Student: The target is holo-[acyl-carrier-protein] synthase from Planctomycetota: MTIHRLGTHIVECARIANMIAQHGELFLERVYSIGEIEYCGQQGSPHHLYAARWAAKEAVLKVLMTRKTAGIRWTELEVVVDSDGEPRVVLSGRAKKMAEEIGIDEILLTIAHCRTYATATAISLLEDPSSYAD

The starting binder is a nanobody: QVQLAETGGGLVQPGGARTLSCAASESLADNTIMGWYRQAPGKPRELVAEIDSDGNTKYGDSLKGRFTISRDNAANTVNLQMNNLAPEDTALYYCNAYRIGANGFDQYWGQGTQVTVSS

Predicted complex (target, then binder):
Amino acid sequence: MTIHRLGTHIVECARIANMIAQHGELFLERVYSIGEIEYCGQQGSPHHLYAARWAAKEAVLKVLMTRKTAGIRWTELEVVVDSDGEPRVVLSGRAKKMAEEIGIDEILLTIAHCRTYATATAISLLEDPSSYAD
Amino acid sequence: QVQLAETGGGLVQPGGARTLSCAASESLADNTIMGWYRQAPGKPRELVAEIDSDGNTKYGDSLKGRFTISRDNAANTVNLQMNNLAPEDTALYYCNAYRIGANGFDQYWGQGTQVTVSS
């Protein structure tokens, strides 16, 4: 298992709240999957949850060679929460295809937030072609 | 500032066809998605079609098969071919472009062009 890239991003929750206020439902639908919108809407105080997912999507884009973001829809970078409450990213569409072309086996993700900021860190791991030689 | 200019609206007979065109005032980044929305009186604005820079499309549910979106990246234009038009297609049609970048969300709207299908 070989580390490919590390990416981190921090965003102000107020910036995300402002984008939601300015652009409304279209902003949400263009940035977040239906599953993400449902999850965040059910959790009571949604703006920092949306900010956390924005930070996560940015961190994931950094580990997918950020210079090539053309054609990747942000809904393809879906943040899901497992049964233990831990975030993971599920790639679809062009994002998934790009990860496969690079040889990314797994993307690790962690998220933190407070009232003011959200941050996320992603680590992409390559399939290790020499792993069986160990 | 990006400006979007729509052309091709007007009055059309039921069963007729129309092509709407939208030109951007400057080159758009590769991550820009362009498309068309429409709004009939008393109804919410709805998606007609979107197309990304690679040619991938998304259509509104009620419009499948009758409308086709295409894009010329070199000309910074997006076109909507509308076939078999019916009175329910009467609406103000808006061109839209948006992108999501590292530092935010950018969105641009045209002024809209009216398509009226006579009953």

How does it sit on the target?

Tutor: All the structures and binding effects here come from computation, not measurement. Numbering is sequential along each chain, not by an antibody scheme.

In the binder's CDR3, I100 rests against target V31, W54 and W74, and F105 against target H23, F27 and R30. Binder Y37, N96, Y98 and Q107 also surround R30, while binder E50 forms salt bridges to target R30 and R73. Framework residues Y37 and W109 cover target L26.

Student: Is binding enhanced by the D52E+Y98E variant?

Tutor: No, predicted binding is greatly diminished. Binder D52 grazes target G71 and R73, and Y98 lies against target R30, but the variant has no reliable placement. Losing the ring beside that arginine may be the cause, though the two mutations cannot be separated.

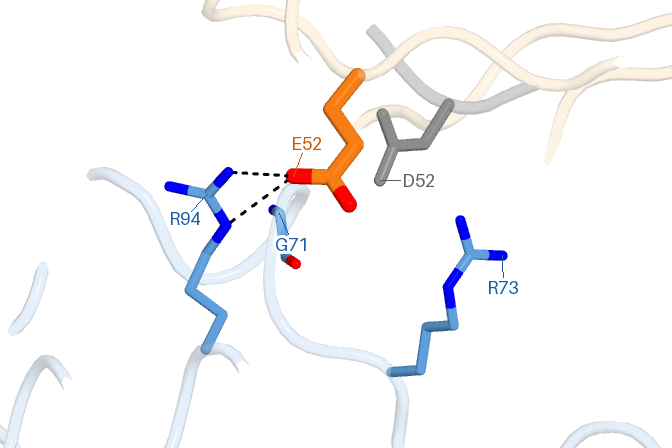
D52E near target G71, R73 and R94, with the old side chain gray, the new one orange and target residues blue. In every panel, a dashed line is a polar contact in that particular model; only those that persist from model to model count as bonds in the text.

Student: Does F105Y cost us anything in binding?

Tutor: No, it brings a large predicted gain and becomes the baseline. The ring still meets target H23, F27 and R30, and adds a hydrogen bond to R30, although binder Q107 loses its bond to H23. Tyrosine probably suits this site by combining aromatic packing with a polar group.

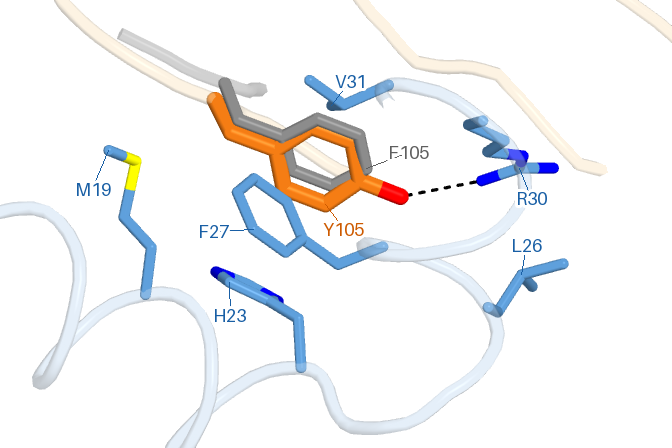
F105Y among target H23, F27 and R30.

Student: For I100H, which way does binding move?

Tutor: Downward: predicted binding deteriorates. Isoleucine touches target R30, V31, W54 and W74, whereas histidine keeps only W74. A flat, polar ring seems a poor match for this largely hydrophobic patch.

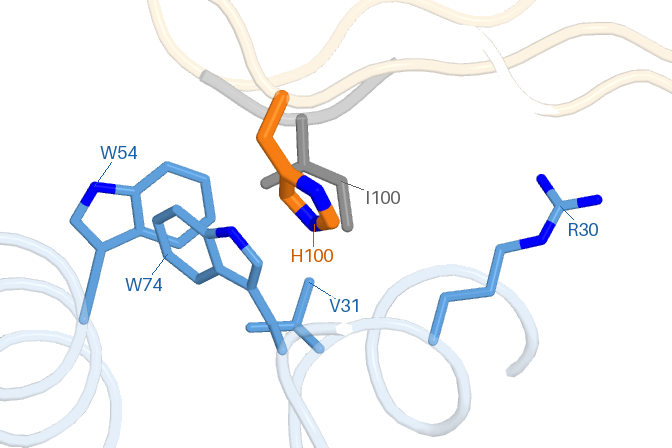
I100H beside target R30, V31, W54 and W74.

Student: Does Y105T weaken or strengthen the grip?

Tutor: It sharply weakens the predicted grip, and no trustworthy arrangement emerges. Threonine has a hydroxyl too, but is probably too short to span target H23, F27 and R30 as tyrosine does.

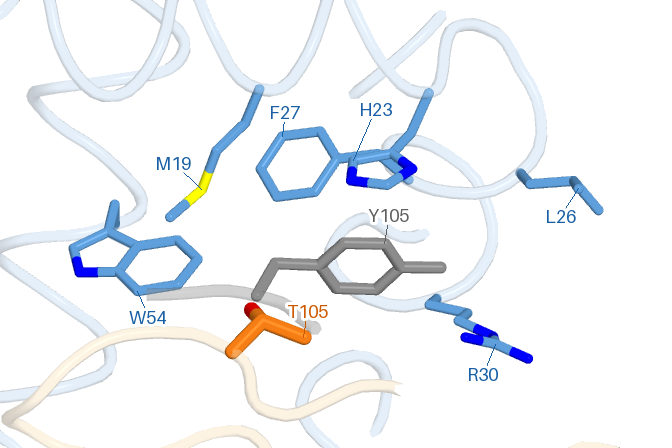
Y105T with target H23, F27 and R30.

Student: Is binding enhanced by Y98I?

Tutor: No, it is predicted to fall steeply. The binder docks differently, with residue 98 leaving target R30 for M19 and H23. This suggests that a flat ring against the arginine helps set the orientation, and that hydrophobicity alone cannot replace it.

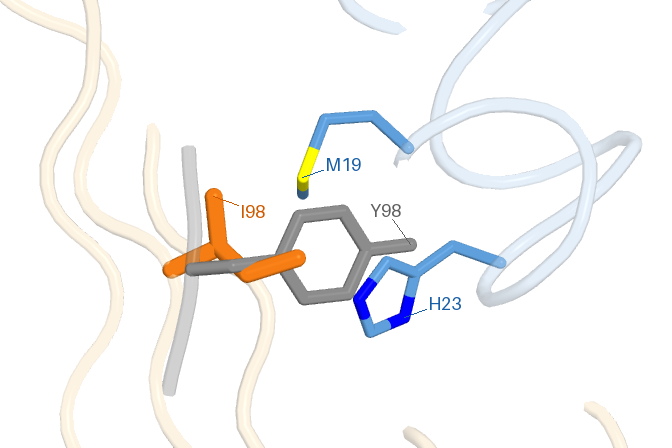
Y98I with target M19 and H23.

Student: Does E50I cost us any binding?

Tutor: Yes, much of the predicted binding is lost, and the binder's placement becomes uncertain. Glutamate pairs with both target R30 and R73. Isoleucine cannot form those salt bridges, presumably leaving two positive charges poorly compensated.

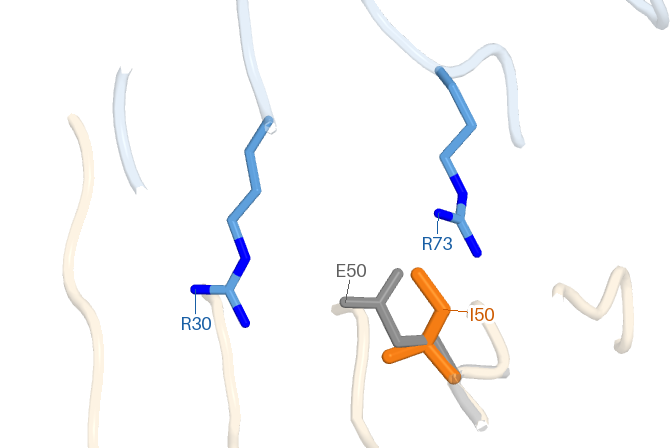
E50I with target R30 and R73.

Student: In which direction does G101V+N103W take binding?

Tutor: Far downward, by prediction. Binder residue 101 still only skims the target, while W103 keeps the backbone hydrogen bond to target R15 and adds contact with K62. But the binder shifts, and its N56 and K58 lose their packing against target R94 and R73. Extra bulk at either position may displace the loop.

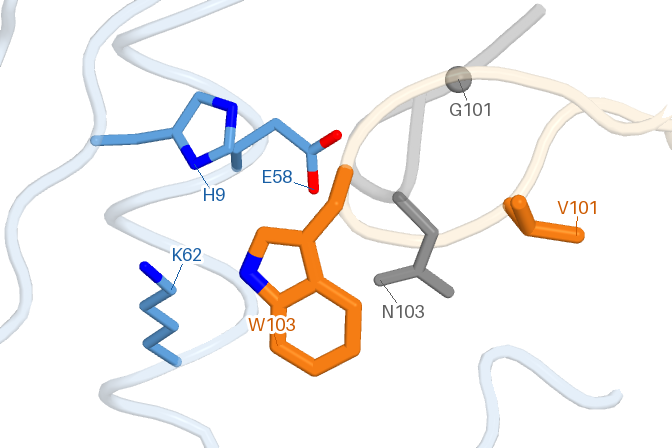
G101V+N103W near target H9, E58 and K62.

Student: Does I100L+Y105L loosen or tighten the grip?

Tutor: It loosens the modelled grip. Both leucines keep the hydrophobic neighbours of their predecessors, but neither reaches target R30, which also loses its hydrogen bond from position 105 and its salt bridge with binder E50. Uncovering R30 is a plausible cause, though neither mutation is tested alone.

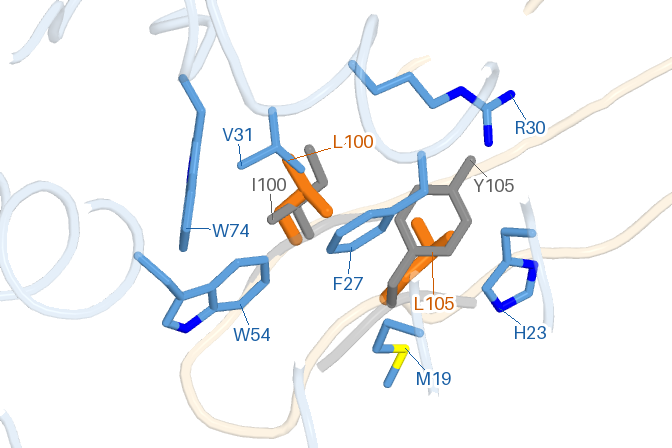
I100L+Y105L among target H23, F27, R30, V31, W54 and W74.

Student: Does D54T+Y98D enhance binding?

Tutor: No, predicted binding is greatly diminished. Binder residue 54 goes from grazing a target loop to resting on its A70, and D98 adds a salt bridge to target R30, while binder N56 loses its hold on target R94. The contacts do not readily explain so large a drop, but every variant lacking Y98 so far fares badly.

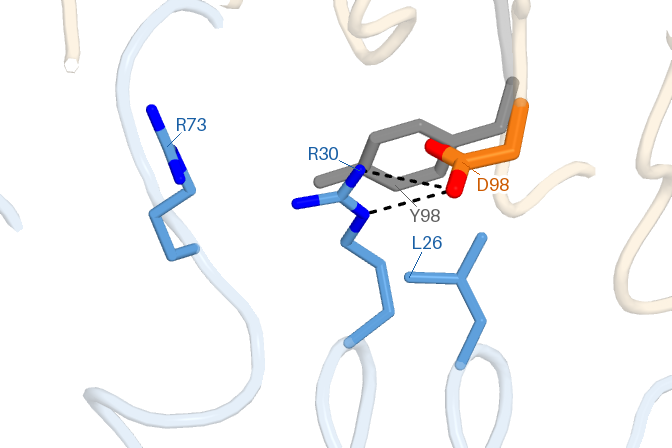
Y98D beside target L26, R30 and R73.

Student: Is there a binding cost to D54N?

Tutor: No cost; predicted binding holds, and the baseline keeps D54. Aspartate only brushes target T69, A70 and G71. Asparagine bonds to the T69 backbone, but binder N56 stops packing against target R94, so the changes may cancel.

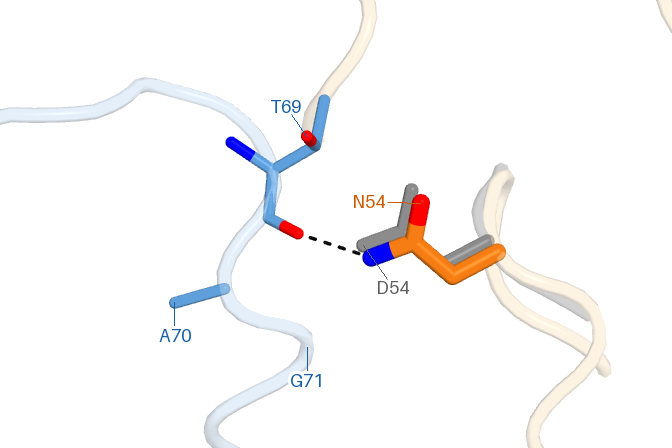
D54N alongside target T69, A70 and G71.

Student: Which way does binding go with Y105D?

Tutor: Steeply downward in the prediction, with no dependable docking. An acid might look attractive beside target R30, but it gives up the ring that also covers target H23 and F27. Charge apparently cannot substitute for that surface.

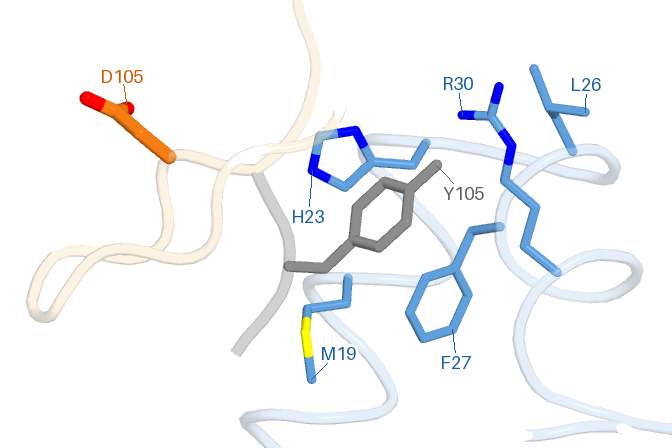
Y105D with target H23, F27 and R30.

Student: Does K58G weaken or strengthen the grip?

Tutor: Neither, the predicted grip is essentially unchanged, so K58 stays. Lysine lies against target R73, bringing two positive charges together. Glycine removes both the packing and the likely repulsion, perhaps an even trade. Binder E50 also loses its bridge to target R30 without evident penalty.

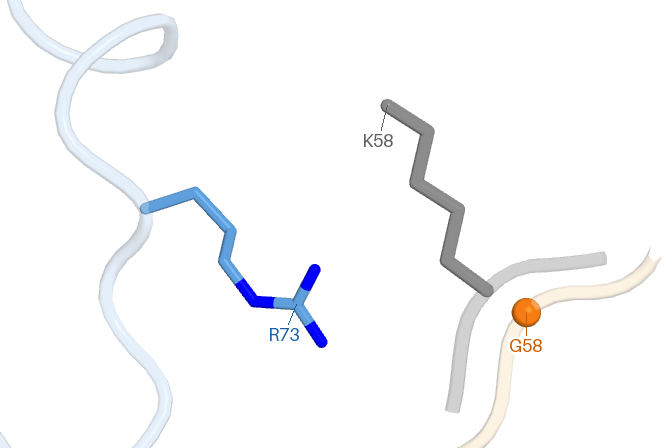
K58G next to target R73.

Student: Is binding enhanced by N96Y?

Tutor: No, it is expected to be far weaker, and the complex cannot be modelled with confidence. The compact asparagine hydrogen-bonds to target R30. A tyrosine probably has no room among the other side chains around that arginine.

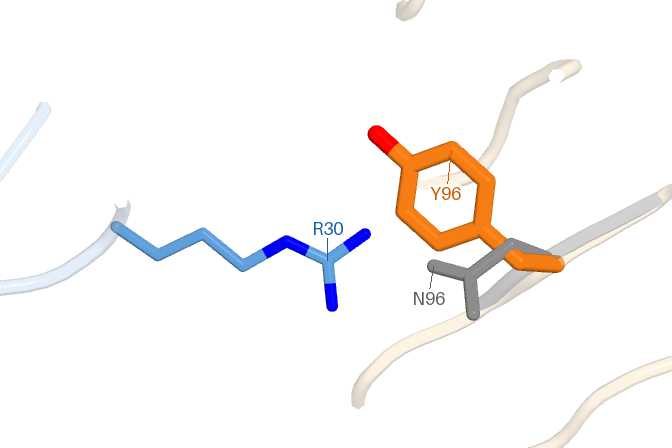
N96Y with target R30.

Student: Does N103G+Y105F cost us anything?

Tutor: Yes, predicted binding drops. Glycine preserves the bond to target R15, which needs only the binder's backbone. Phenylalanine keeps the ring contacts but loses the hydrogen bond to target R30. That fits the earlier gain from F105Y, though N103G may contribute.

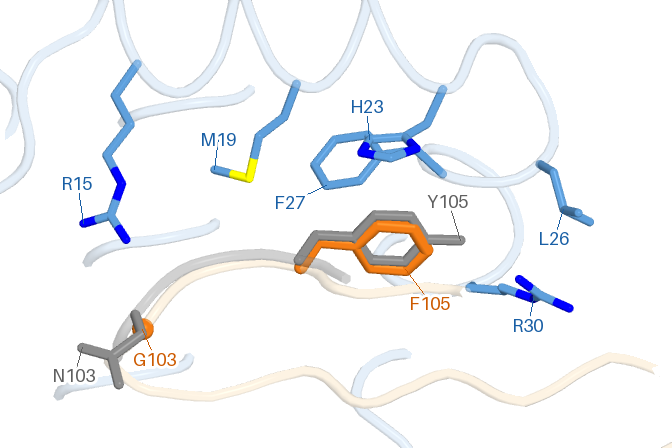
N103G+Y105F near target R15, H23, F27 and R30.

Student: For G101H+Y105F, what is the direction of any change?

Tutor: Downward: computed binding deteriorates. Histidine, like glycine, makes only glancing contact with target W54 and E58. Meanwhile target R30 loses both the tyrosine's hydrogen bond and its contact with binder I100, and the histidine seems to offer little in return.

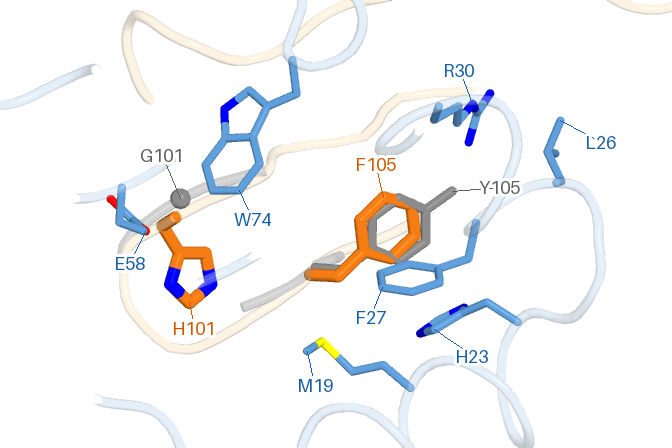
G101H+Y105F among target H23, F27, R30, E58 and W74.

Student: Does A102D weaken or strengthen the binder's hold?

Tutor: It strengthens the predicted hold and joins F105Y in the baseline. Alanine hardly reaches target R15 and E58, whereas D102 hydrogen-bonds through its backbone to E58, despite their like charges. Next door, binder N103 gains packing on target H9 and hydrogen bonds to H9 and the I10 backbone. The benefit may come from a better-seated loop more than from the charge.

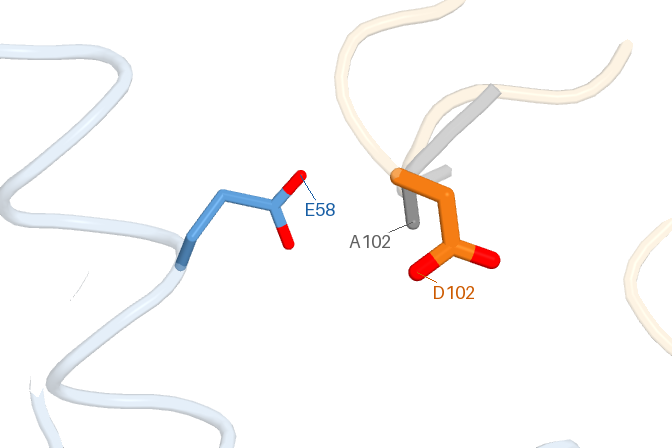
A102D beside target E58.

Student: Is binding enhanced by N31D?

Tutor: No, it is essentially unaltered in the prediction, and the baseline keeps N31. Asparagine just grazes target T69, while aspartate forms a salt bridge with target K68, as binder D102 now does too. However, K68 also comes near the binder's positive R99, which may offset the attraction.

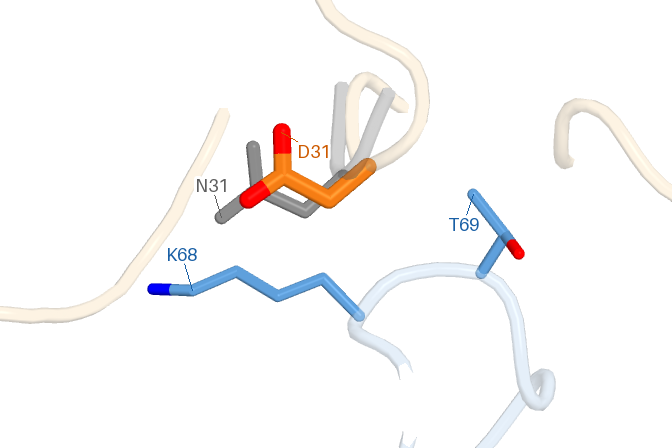
N31D near target K68 and T69.

Student: Does G104T+Q107D cost us anything in binding?

Tutor: No, it gains predicted binding and becomes the baseline. At binder position 107, a hydrogen bond to target R30 becomes a salt bridge. T104, like the glycine, touches the target only lightly, and binder Y105 gains contact with target M19. The new charge pair is an appealing explanation, but the credit belongs to the two mutations together.

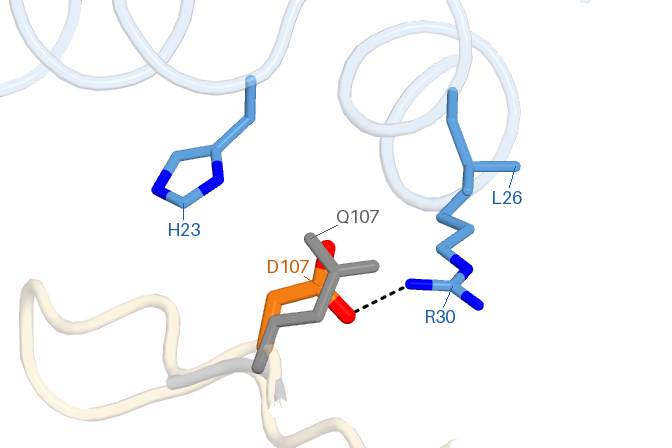
Q107D with target H23, L26 and R30.

Student: Which design is best overall?

Tutor: The one carrying A102D+G104T+F105Y+Q107D. It is predicted to bind far better than the start, with a confidently modelled interface.

Its sequence is: QVQLAETGGGLVQPGGARTLSCAASESLADNTIMGWYRQAPGKPRELVAEIDSDGNTKYGDSLKGRFTISRDNAANTVNLQMNNLAPEDTALYYCNAYRIGDNTYDDYWGQGTQVTVSS

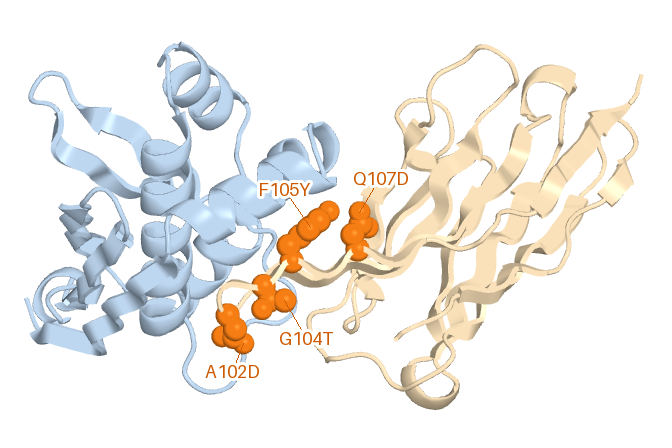
The whole final complex, with the target pale blue, the binder pale orange and the side chains that differ from the start as orange spheres.

Student: What does this target want from a binder?

Tutor: The predictions favor surrounding target R30 with complementary side chains: an acid at binder position 50, which also serves target R73, a small hydrogen-bonding asparagine at 96, and tyrosines at 98 and 105. Y105 is the clearest single gain, covering the helix at target H23 and F27 while bonding to R30. An aspartate at binder 107 is favored too, at least together with T104.

Nearby, they favor isoleucine at binder 100 against target V31, W54 and W74, and aspartate at 102, with which binder N103 engages the strand at target H9 and I10. The mutations at binder 31, 54 and 58 make little difference when tried alone, so an extra polar contact is no guarantee of improvement.

The changes to avoid, by these predictions, are removing the ring at 98 or 105, making 50 hydrophobic, putting a polar ring at 100, and adding bulk at 96 or at 101 and 103 together.